Designing a nanobody against MJ0540

The target is MJ0540, an uncharacterized protein from the archaeon Methanocaldococcus jannaschii. Its site consists mostly of beta strands, with hydrophobic side chains lying beside acidic ones and a helical stretch nearby.

Target sequence: MEEIIDVKNPKEVIEYLNNIDVDEYVEIYFGRVHVEGRLMHYNDGLIRLVHEKYGIIEVEIEKILDDLLELVHSNGEKRVVLRFY

Starting nanobody: DVQLVESGGGLVQPGGSLRLSCAASGFTFSLYLMGWFRQAPGKEREFIGAIDKGGNIKYYAVSEKGRFTISRDNSKNTLYLQMNSLRPEDTAVYYCAAINEASDTPGAENWQYWGQGTLVTVSS

Folding the sequences together gives this model.
Amino acid sequence: MEEIIDVKNPKEVIEYLNNIDVDEYVEIYFGRVHVEGRLMHYNDGLIRLVHEKYGIIEVEIEKILDDLLELVHSNGEKRVVLRFY
Amino acid sequence: DVQLVESGGGLVQPGGSLRLSCAASGFTFSLYLMGWFRQAPGKEREFIGAIDKGGNIKYYAVSEKGRFTISRDNSKNTLYLQMNSLRPEDTAVYYCAAINEASDTPGAENWQYWGQGTLVTVSS
């Protein structure tokens, strides 16, 4: 099941990320960049994802908020797409 | 000519720390993804980590277990590797590398430029 949420204030992504559980899947699109992986840690604006191919991916979310296009959160029950504009 | 020159290697005791630097010249540093690799005697070259052009995305091999931190200073054309809690298994020649595109394999082949390496020896 997929839910699409249009987000006007990018800072709302901070609150959403606090509610994602460890090992749930996250995809982040900003500018021309796409990163993805299972959530390892999220704290103080720093997200760490683990990817089967790329290892540990560390992103400073607060530094890319102005370029944020889409965040996808999925688990075995749901898929949530946050769209930013 | 493109040059990548590593420095900061040396002899350190187990549990110690080292900070490696990689000074870059001959290309627009801020347009390149930068990475660290190492090669121990008799082993294949191994990916350690990479950092994107702006320093906002960092990649680490899972085997490093959070002991290493990659960073860059685009105003100084310099890449860094902070290594903590060093073990004898970290003994290797450490190389910096550069690639001009964000490929789907930051730890894979096709890195364009390489340094000559700096030796790190971890021994009591």
């Amino acid at each position: 099941m997929e839910e699409i949420i249009d987000v006007k204030n990018p800072k709302e992504v901070i609150e959403y990320l606090n509610n994602i559980d460890v090992d749930e899947y996250v995809e982040i699109y900003f500018g021309r960049v796409h990163v993805e992986g299972r959530l390892m840690h999220y704290n103080d604006g720093l997200i760490r994802l683990v990817h089967e191919k790329y290892g540990i991916i560390e992103v400073e979310i607060e530094k890319i908020l102005d370029d944020l296009l889409e965040l996808v959160h999925s688990n075995g029950e749901k898929r949530v797409v946050l769209r930013f504009y | 000519d493109v040059q990548l020159v590593e420095s900061g290697g040396g002899l350190v005791q187990p549990g110690g720390s080292l900070r490696l630097s990689c000074a870059a010249s001959g290309f627009t540093f801020s347009l390149y993804l930068m990475g660290w690799f190492r090669q121990a005697p008799g082993k294949e070259r191994e990916f350690i980590g990479a950092i994107d052009k702006g320093g906002n995305i960092k990649y680490y091999a899972v085997s490093e277990k959070g002991r290493f931190t990659i960073s860059r200073d685009n105003s100084k054309n310099t890449l860094y590797l902070q290594m903590n809690s060093l073990r004898p298994e970290d003994t290797a020649v450490y190389y910096c590398a550069a690639i001009n595109e964000a490929s789907d394999t930051p730890g894979a082949e096709n890195w364009q430029y390489w340094g000559q390496g700096t030796l790190v020896t971890v021994s009591s």

All structures and outcomes here are computed, not measured: each complex is predicted and then scored at its interface. Residues are numbered sequentially along each chain, without an antibody numbering scheme.

The starting binder lies along a target strand, the backbones of its N56, K58 and Y60 hydrogen bonding to those of target E60, E58 and I56, respectively. In CDR2, binder I57 rests on a hydrophobic patch of target F30, V33, V35 and V59, while binder Y59 meets target Y54 and I57. Binder V62 in the framework touches target G55, and binder T105 in CDR3 touches target Y54. Every swap below is made in the binder, on the best design so far.

1. What does N56->F in CDR2 do? Prediction: The design ranks about level with the start, which is kept. Phenylalanine preserves the backbone bond to target E60 and the contact with I64, and also reaches target K63. Elsewhere, binder K65 meets target M40 and I56, and binder A108 meets target Y54. The extra contact brings no clear benefit.

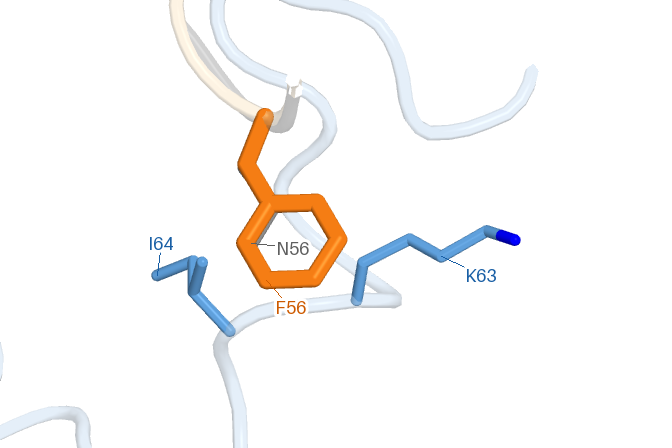
N56->F beside target K63 and I64, with the old side chain gray, the new one orange and target residues blue. In every panel, a dashed line is a polar contact in that particular model; the text goes by what most predictions agree on, which may be fewer bonds.

2. How does K53->G + N56->H + T105->I fare, spanning CDR2 and CDR3? Prediction: It scores about the same as the start and is set aside. Histidine adds a hydrogen bond to target E60 and touches K63, isoleucine takes over threonine's contact with target Y54, and binder position 53 stays out of contact. Binder D104 gains a hydrogen bond to target Y54, while binder I57 loses target V59.

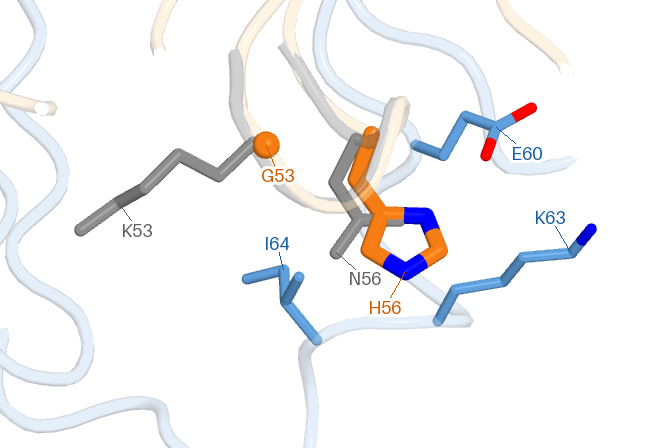
N56->H + K53->G, with target E60, K63 and I64.

3. What follows from D104->M in CDR3? Prediction: The design ranks lower than the start. Aspartate has no steady partner, whereas methionine lies against target V33 and H34, and further contacts appear elsewhere, including binder Y59 with target V35. These gains do not explain the decline.

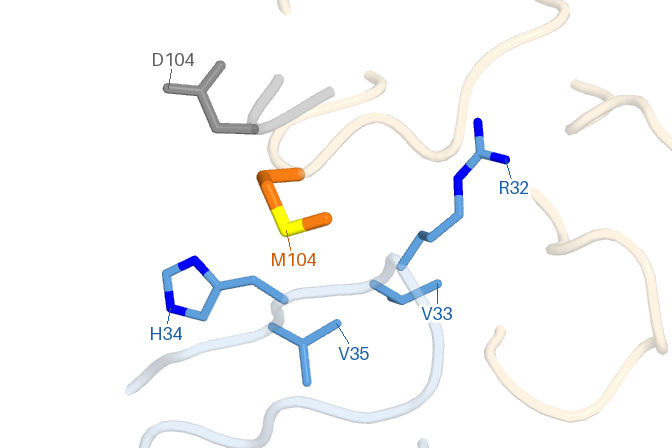
D104->M near target R32, V33, H34 and V35, with the old binder laid onto the new pose.

4. What happens with Y59->H in CDR2? Prediction: It scores below the start. Tyrosine lies against target Y54 and I57, but with histidine the binder cannot be placed reliably. The smaller, more polar ring may cover these side chains poorly.

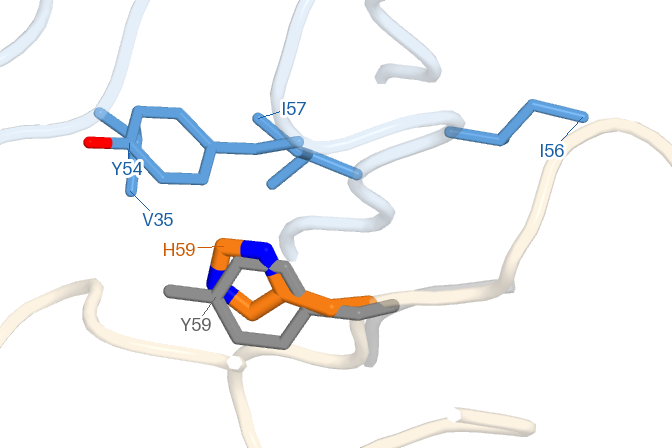
Y59->H, with target V35, Y54, I56 and I57.

5. Where does D104->G + T105->I + Q112->D, all in CDR3, rank? Prediction: It roughly ties with the start, which remains the best design so far. Binder positions 104 and 112 have no steady partner before or after, and isoleucine touches target Y54 as threonine does. In CDR2, new packing against target K63 and E58 comes with lost contact at target V59.

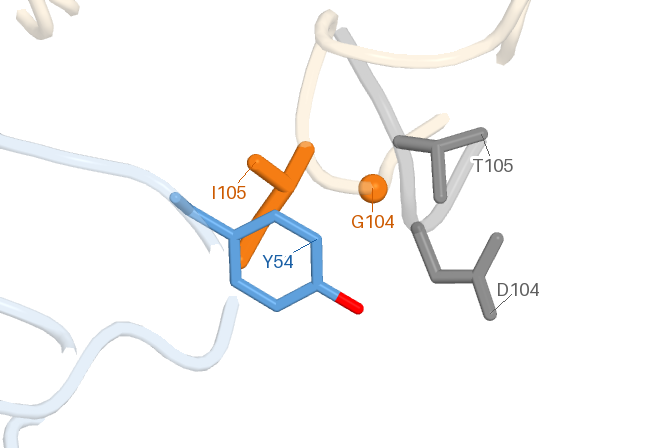
T105->I + D104->G near target Y54, with the old binder laid onto the new pose.

6. What comes of K58->T + Y59->M in CDR2, together with D104->L in CDR3? Prediction: The design scores far below the start. No dependable pose emerges to compare with the old backbone bond to target E58 and packing against target Y54 and I57. Losing binder Y59 is a plausible cause, given design 4, but the swaps are not separated.

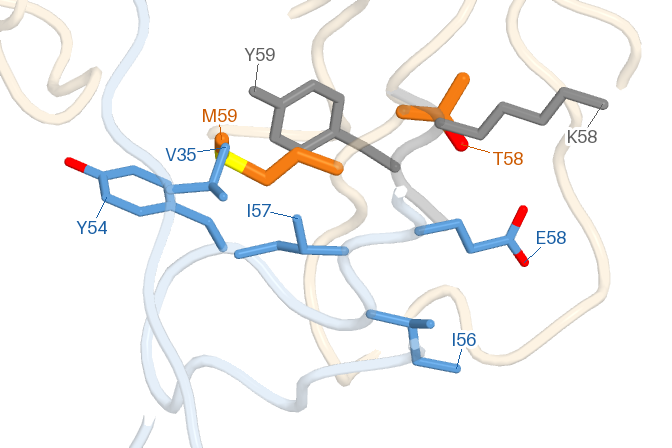
Y59->M + K58->T, with target V35, Y54, I56, I57 and E58.

7. How does N56->H + K58->R + S103->D compare? Prediction: It ranks far higher than the start and becomes the best design so far. Arginine keeps lysine's backbone bond and adds salt bridges to target E58 and E60; its broad, positively charged tip suits neighbouring carboxylates. Histidine adds a hydrogen bond to target E60 and trades contact with target I64 for K63. Binder position 103, in CDR3, has no steady contact either way. The salt bridges are a likely source of the gain, though this design alone cannot assign credit.

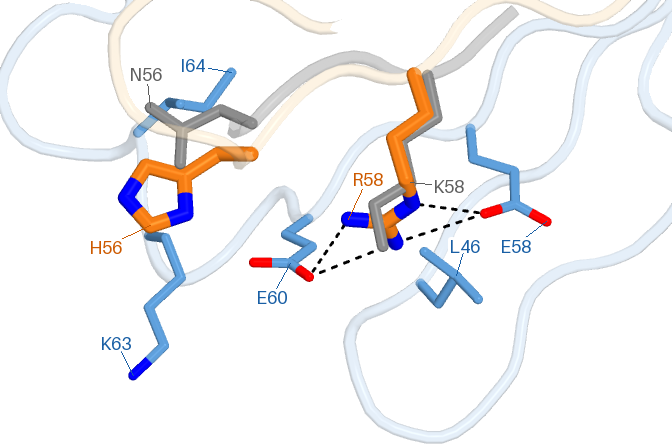
N56->H + K58->R, with target L46, E58, E60, K63 and I64.

8. What is the effect of H56->K? Prediction: The ranking hardly moves, and histidine stays. Lysine holds the backbone bond to target E60 and the contact with K63, but lacks histidine's additional hydrogen bond to E60. That bond therefore seems to contribute little.

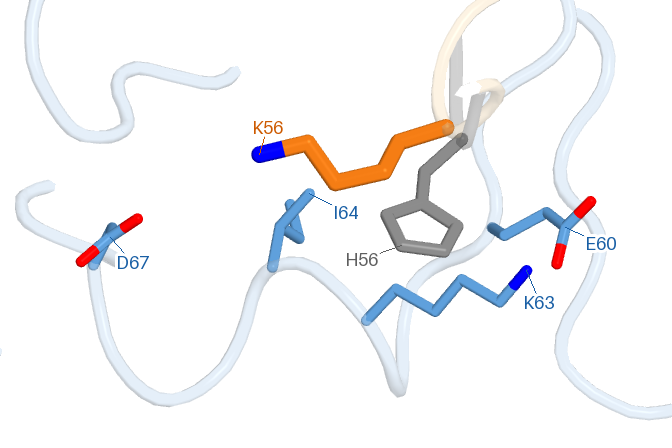
H56->K, with target E60, K63, I64 and D67.

9. What about I57->V + R58->K + E101->Q? Prediction: The design scores slightly below design 7. Lysine gives up the salt bridges to target E58 and E60, a possible cause. Valine still touches target F30 and adds V59, while binder position 101 in CDR3 has no steady partner. New contacts, from binder Y59 to target Y54 and from binder T105 to the backbone of target H34, may soften the loss.

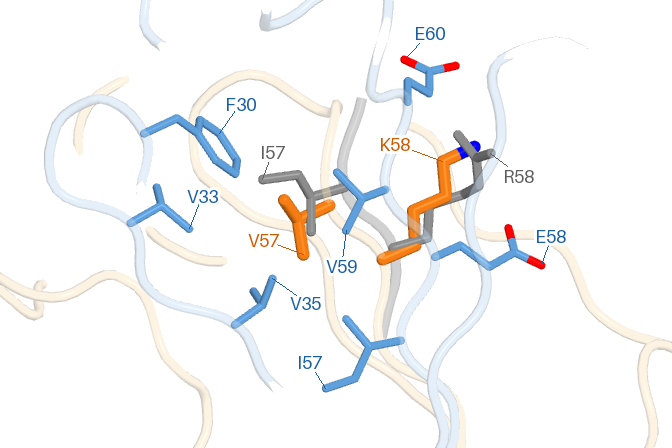
I57->V + R58->K, with target F30, V33, V35, I57, E58, V59 and E60.

10. How does R58->K fare alone? Prediction: It ranks lower than design 7. The backbone bond to target E58 survives, but the salt bridges to E58 and E60 vanish, and gains at target V35 and H34 do not compensate. Both side chains are positive, so arginine's shape and hydrogen bonding appear to matter beyond its charge.

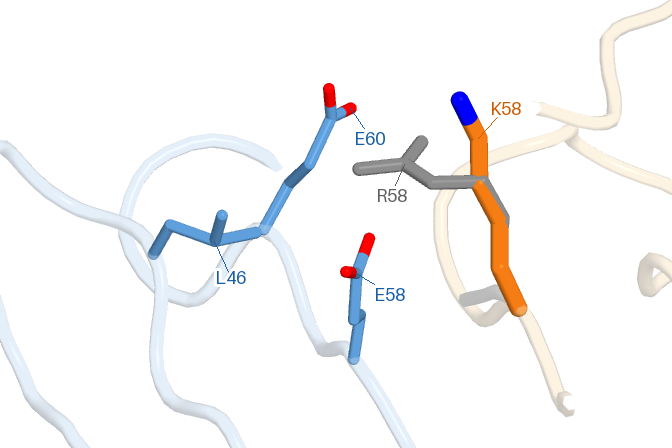
R58->K, with target L46, E58 and E60.

11. What does P106->L in CDR3 do? Prediction: It probably ranks lower than design 7, which is kept. Proline only grazes target Y54. Leucine settles against that ring and binder D104 gains a backbone hydrogen bond to it, but binder T105 loses its contact there. This exchange offers no clear explanation, though proline's rigidity may help shape the loop.

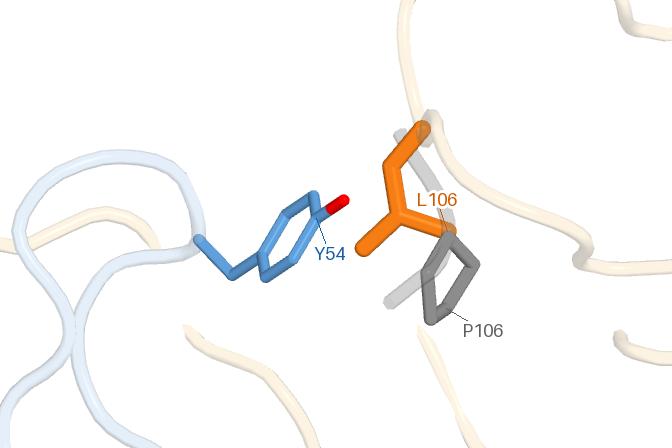
P106->L beside target Y54.

12. Where does L31->S + R58->K + G107->D land, with a swap in each CDR? Prediction: It scores below design 7. Binder position 31 stays out of contact. The new D107 forms a salt bridge with target K53 where glycine has no partner, and binder D103 pairs with target R32. Lysine again loses the bridges to target E58 and E60, and the CDR3 pairs apparently cannot replace them.

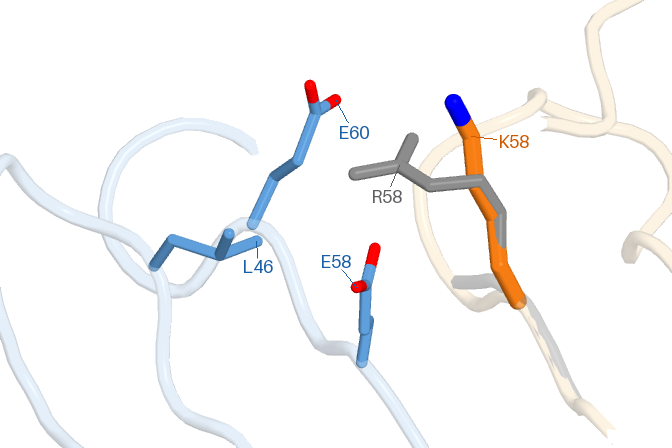
R58->K, with target L46, E58 and E60.

13. What happens with G55->Y in CDR2? Prediction: The design ranks higher than design 7 and is now the best design so far. Glycine merely brushes target E60, whereas tyrosine lies against target F30, V33, I64 and D67 and hydrogen bonds to D67. A ring tipped with a hydroxyl suits a hydrophobic patch with an acidic rim. This seems to outweigh binder H56 losing its bonds to target E60 and its packing against K63.

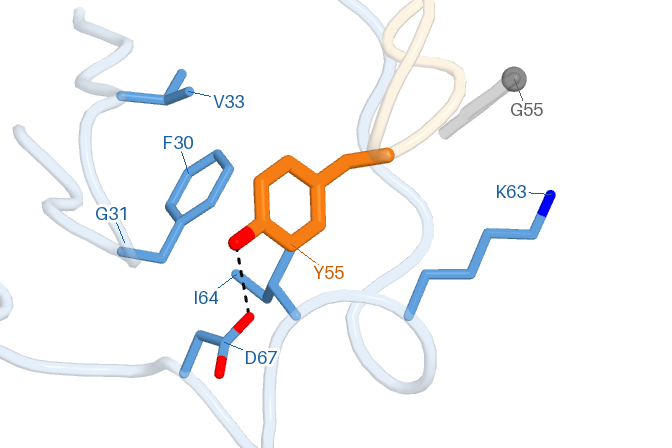
G55->Y among target F30, G31, V33, K63, I64 and D67, with the old binder laid onto the new pose.

14. What follows from Y59->K? Prediction: It scores far below design 13. Tyrosine rests on target I57, and with lysine no trustworthy pose is found. Together with the histidine result, this suggests that the position needs a large, mostly nonpolar ring.

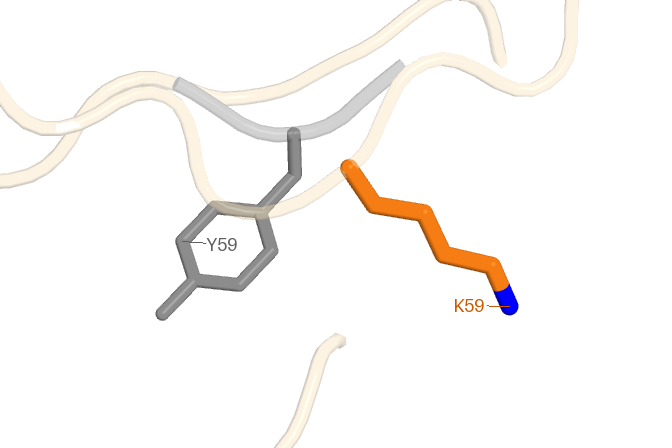
Y59->K, with the old binder laid onto the new pose.

15. How does H56->D compare? Prediction: It scores above design 13 and becomes the best design so far. Histidine, which now hydrogen bonds to target K63, gives way to a carboxylate that forms a salt bridge with it. Charge pairing is the likely benefit. Lysine here costs nothing evident in design 8, so the preference may depend on the arrangement that comes with binder Y55.

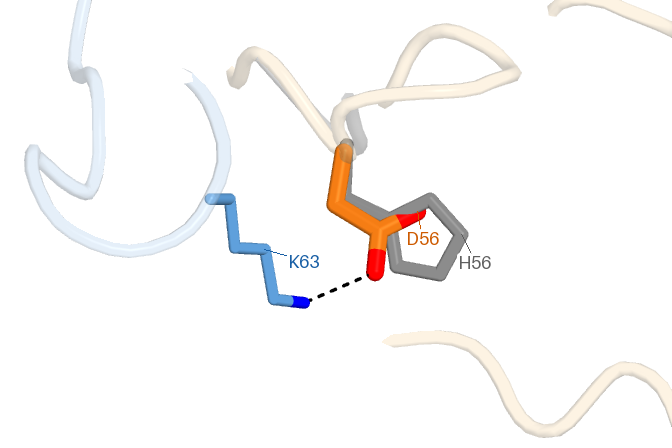
H56->D beside target K63.

16. What is the effect of Y55->G? Prediction: The design ranks far lower than design 15. Glycine gives up tyrosine's contacts with target F30, V33, I64 and D67. Binder D56 picks up the backbone bond to target E60 but loses its salt bridge to K63, and binder I57 trades target V59 for V33. Tyrosine thus appears both to cover the patch and to position its neighbours.

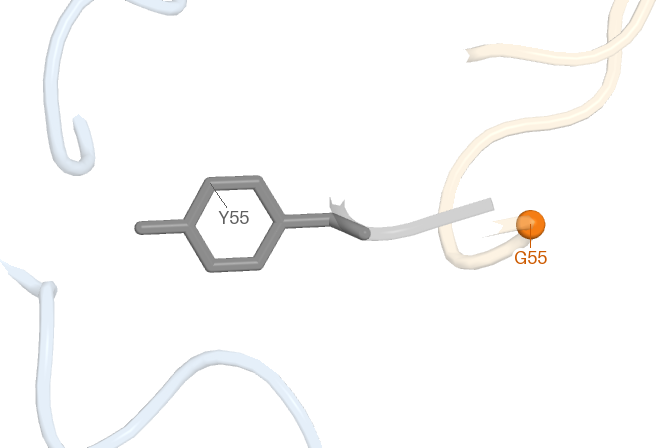
Y55->G, with the old binder laid onto the new pose.

17. Where does R58->Y rank? Prediction: It falls far below design 15. Only the backbone bond to target E58 remains at this position, without arginine's packing and salt bridges at E58 and E60. A neutral ring seems a poor partner for this acidic pair.

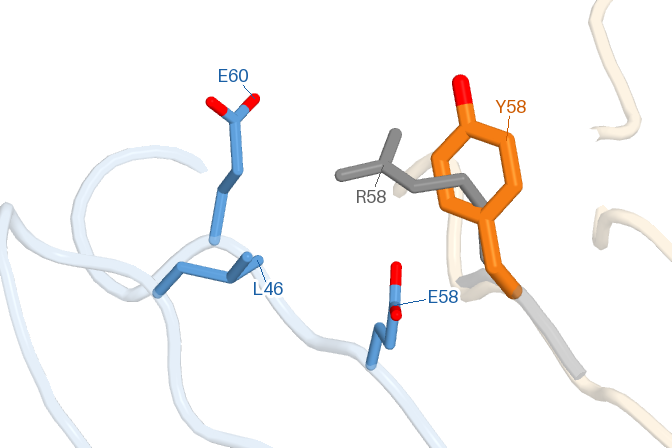
R58->Y, with target L46, E58 and E60.

18. What comes of Y55->N? Prediction: It scores below design 15. Asparagine leaves the hydrophobic patch and target D67, although it and binder G54 make backbone hydrogen bonds to target K63. Binder D56 also keeps its salt bridge. These polar contacts may explain why the drop is smaller than with glycine.

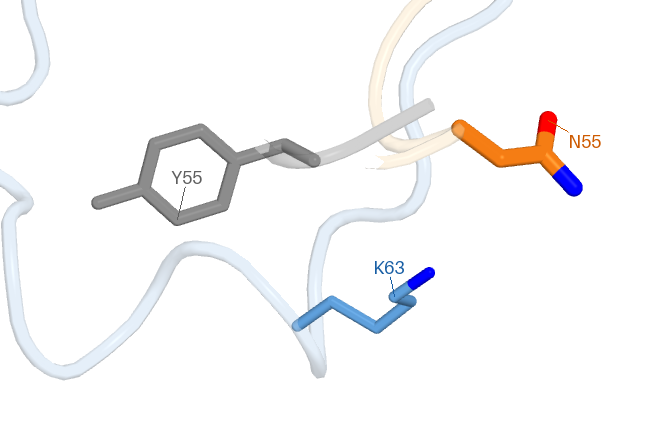
Y55->N near target K63, with the old binder laid onto the new pose.

19. What does I57->K in CDR2 do? Prediction: The design ranks far lower than design 15. Isoleucine sits against target F30, V35 and V59, and with lysine the binder's placement becomes uncertain. Burying a charge among these nonpolar side chains is probably too costly.

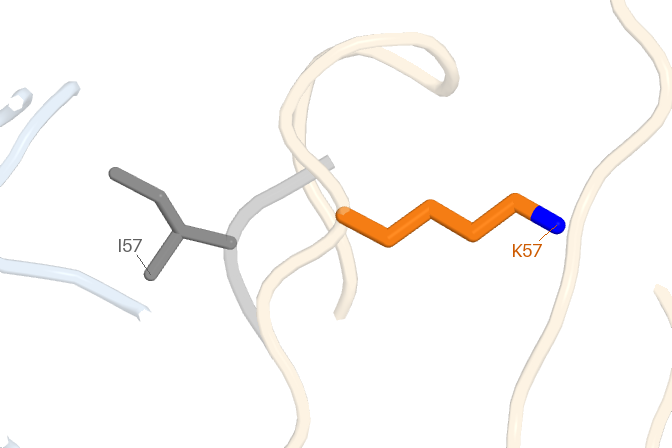
I57->K, with the old binder laid onto the new pose.

The best design overall is design 15, which carries G55->Y + N56->D + K58->R + S103->D. It scores far above the start, and its interface is predicted with confidence.

Final sequence: DVQLVESGGGLVQPGGSLRLSCAASGFTFSLYLMGWFRQAPGKEREFIGAIDKGYDIRYYAVSEKGRFTISRDNSKNTLYLQMNSLRPEDTAVYYCAAINEADDTPGAENWQYWGQGTLVTVSS

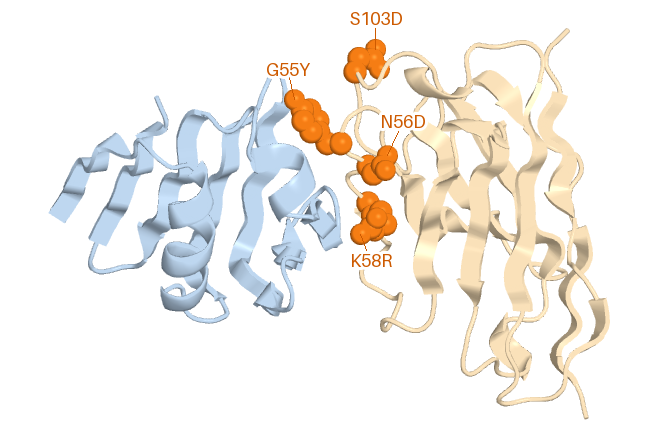
The whole final complex, with the target pale blue, the binder pale orange and side chains that differ from the start as orange spheres.

The predictions favor a binder whose CDR2 carries the interface, with the backbones of R58 and framework Y60 paired to target E58 and I56. Binder position 55 does best with tyrosine, covering target F30, V33 and I64 and bonding to D67. Alongside it, aspartate at 56 pairs with target K63. Binder position 57 calls for a hydrophobic side chain against target F30, V35 and V59, position 58 for arginine at target E58 and E60, and position 59 for tyrosine against target I57.

They disfavor glycine or asparagine at binder position 55, lysine at 57, lysine or tyrosine at 58, and histidine or lysine at 59. Added CDR3 contacts bring no predicted gain in these designs, and S103->D is carried along without evidence of a benefit of its own.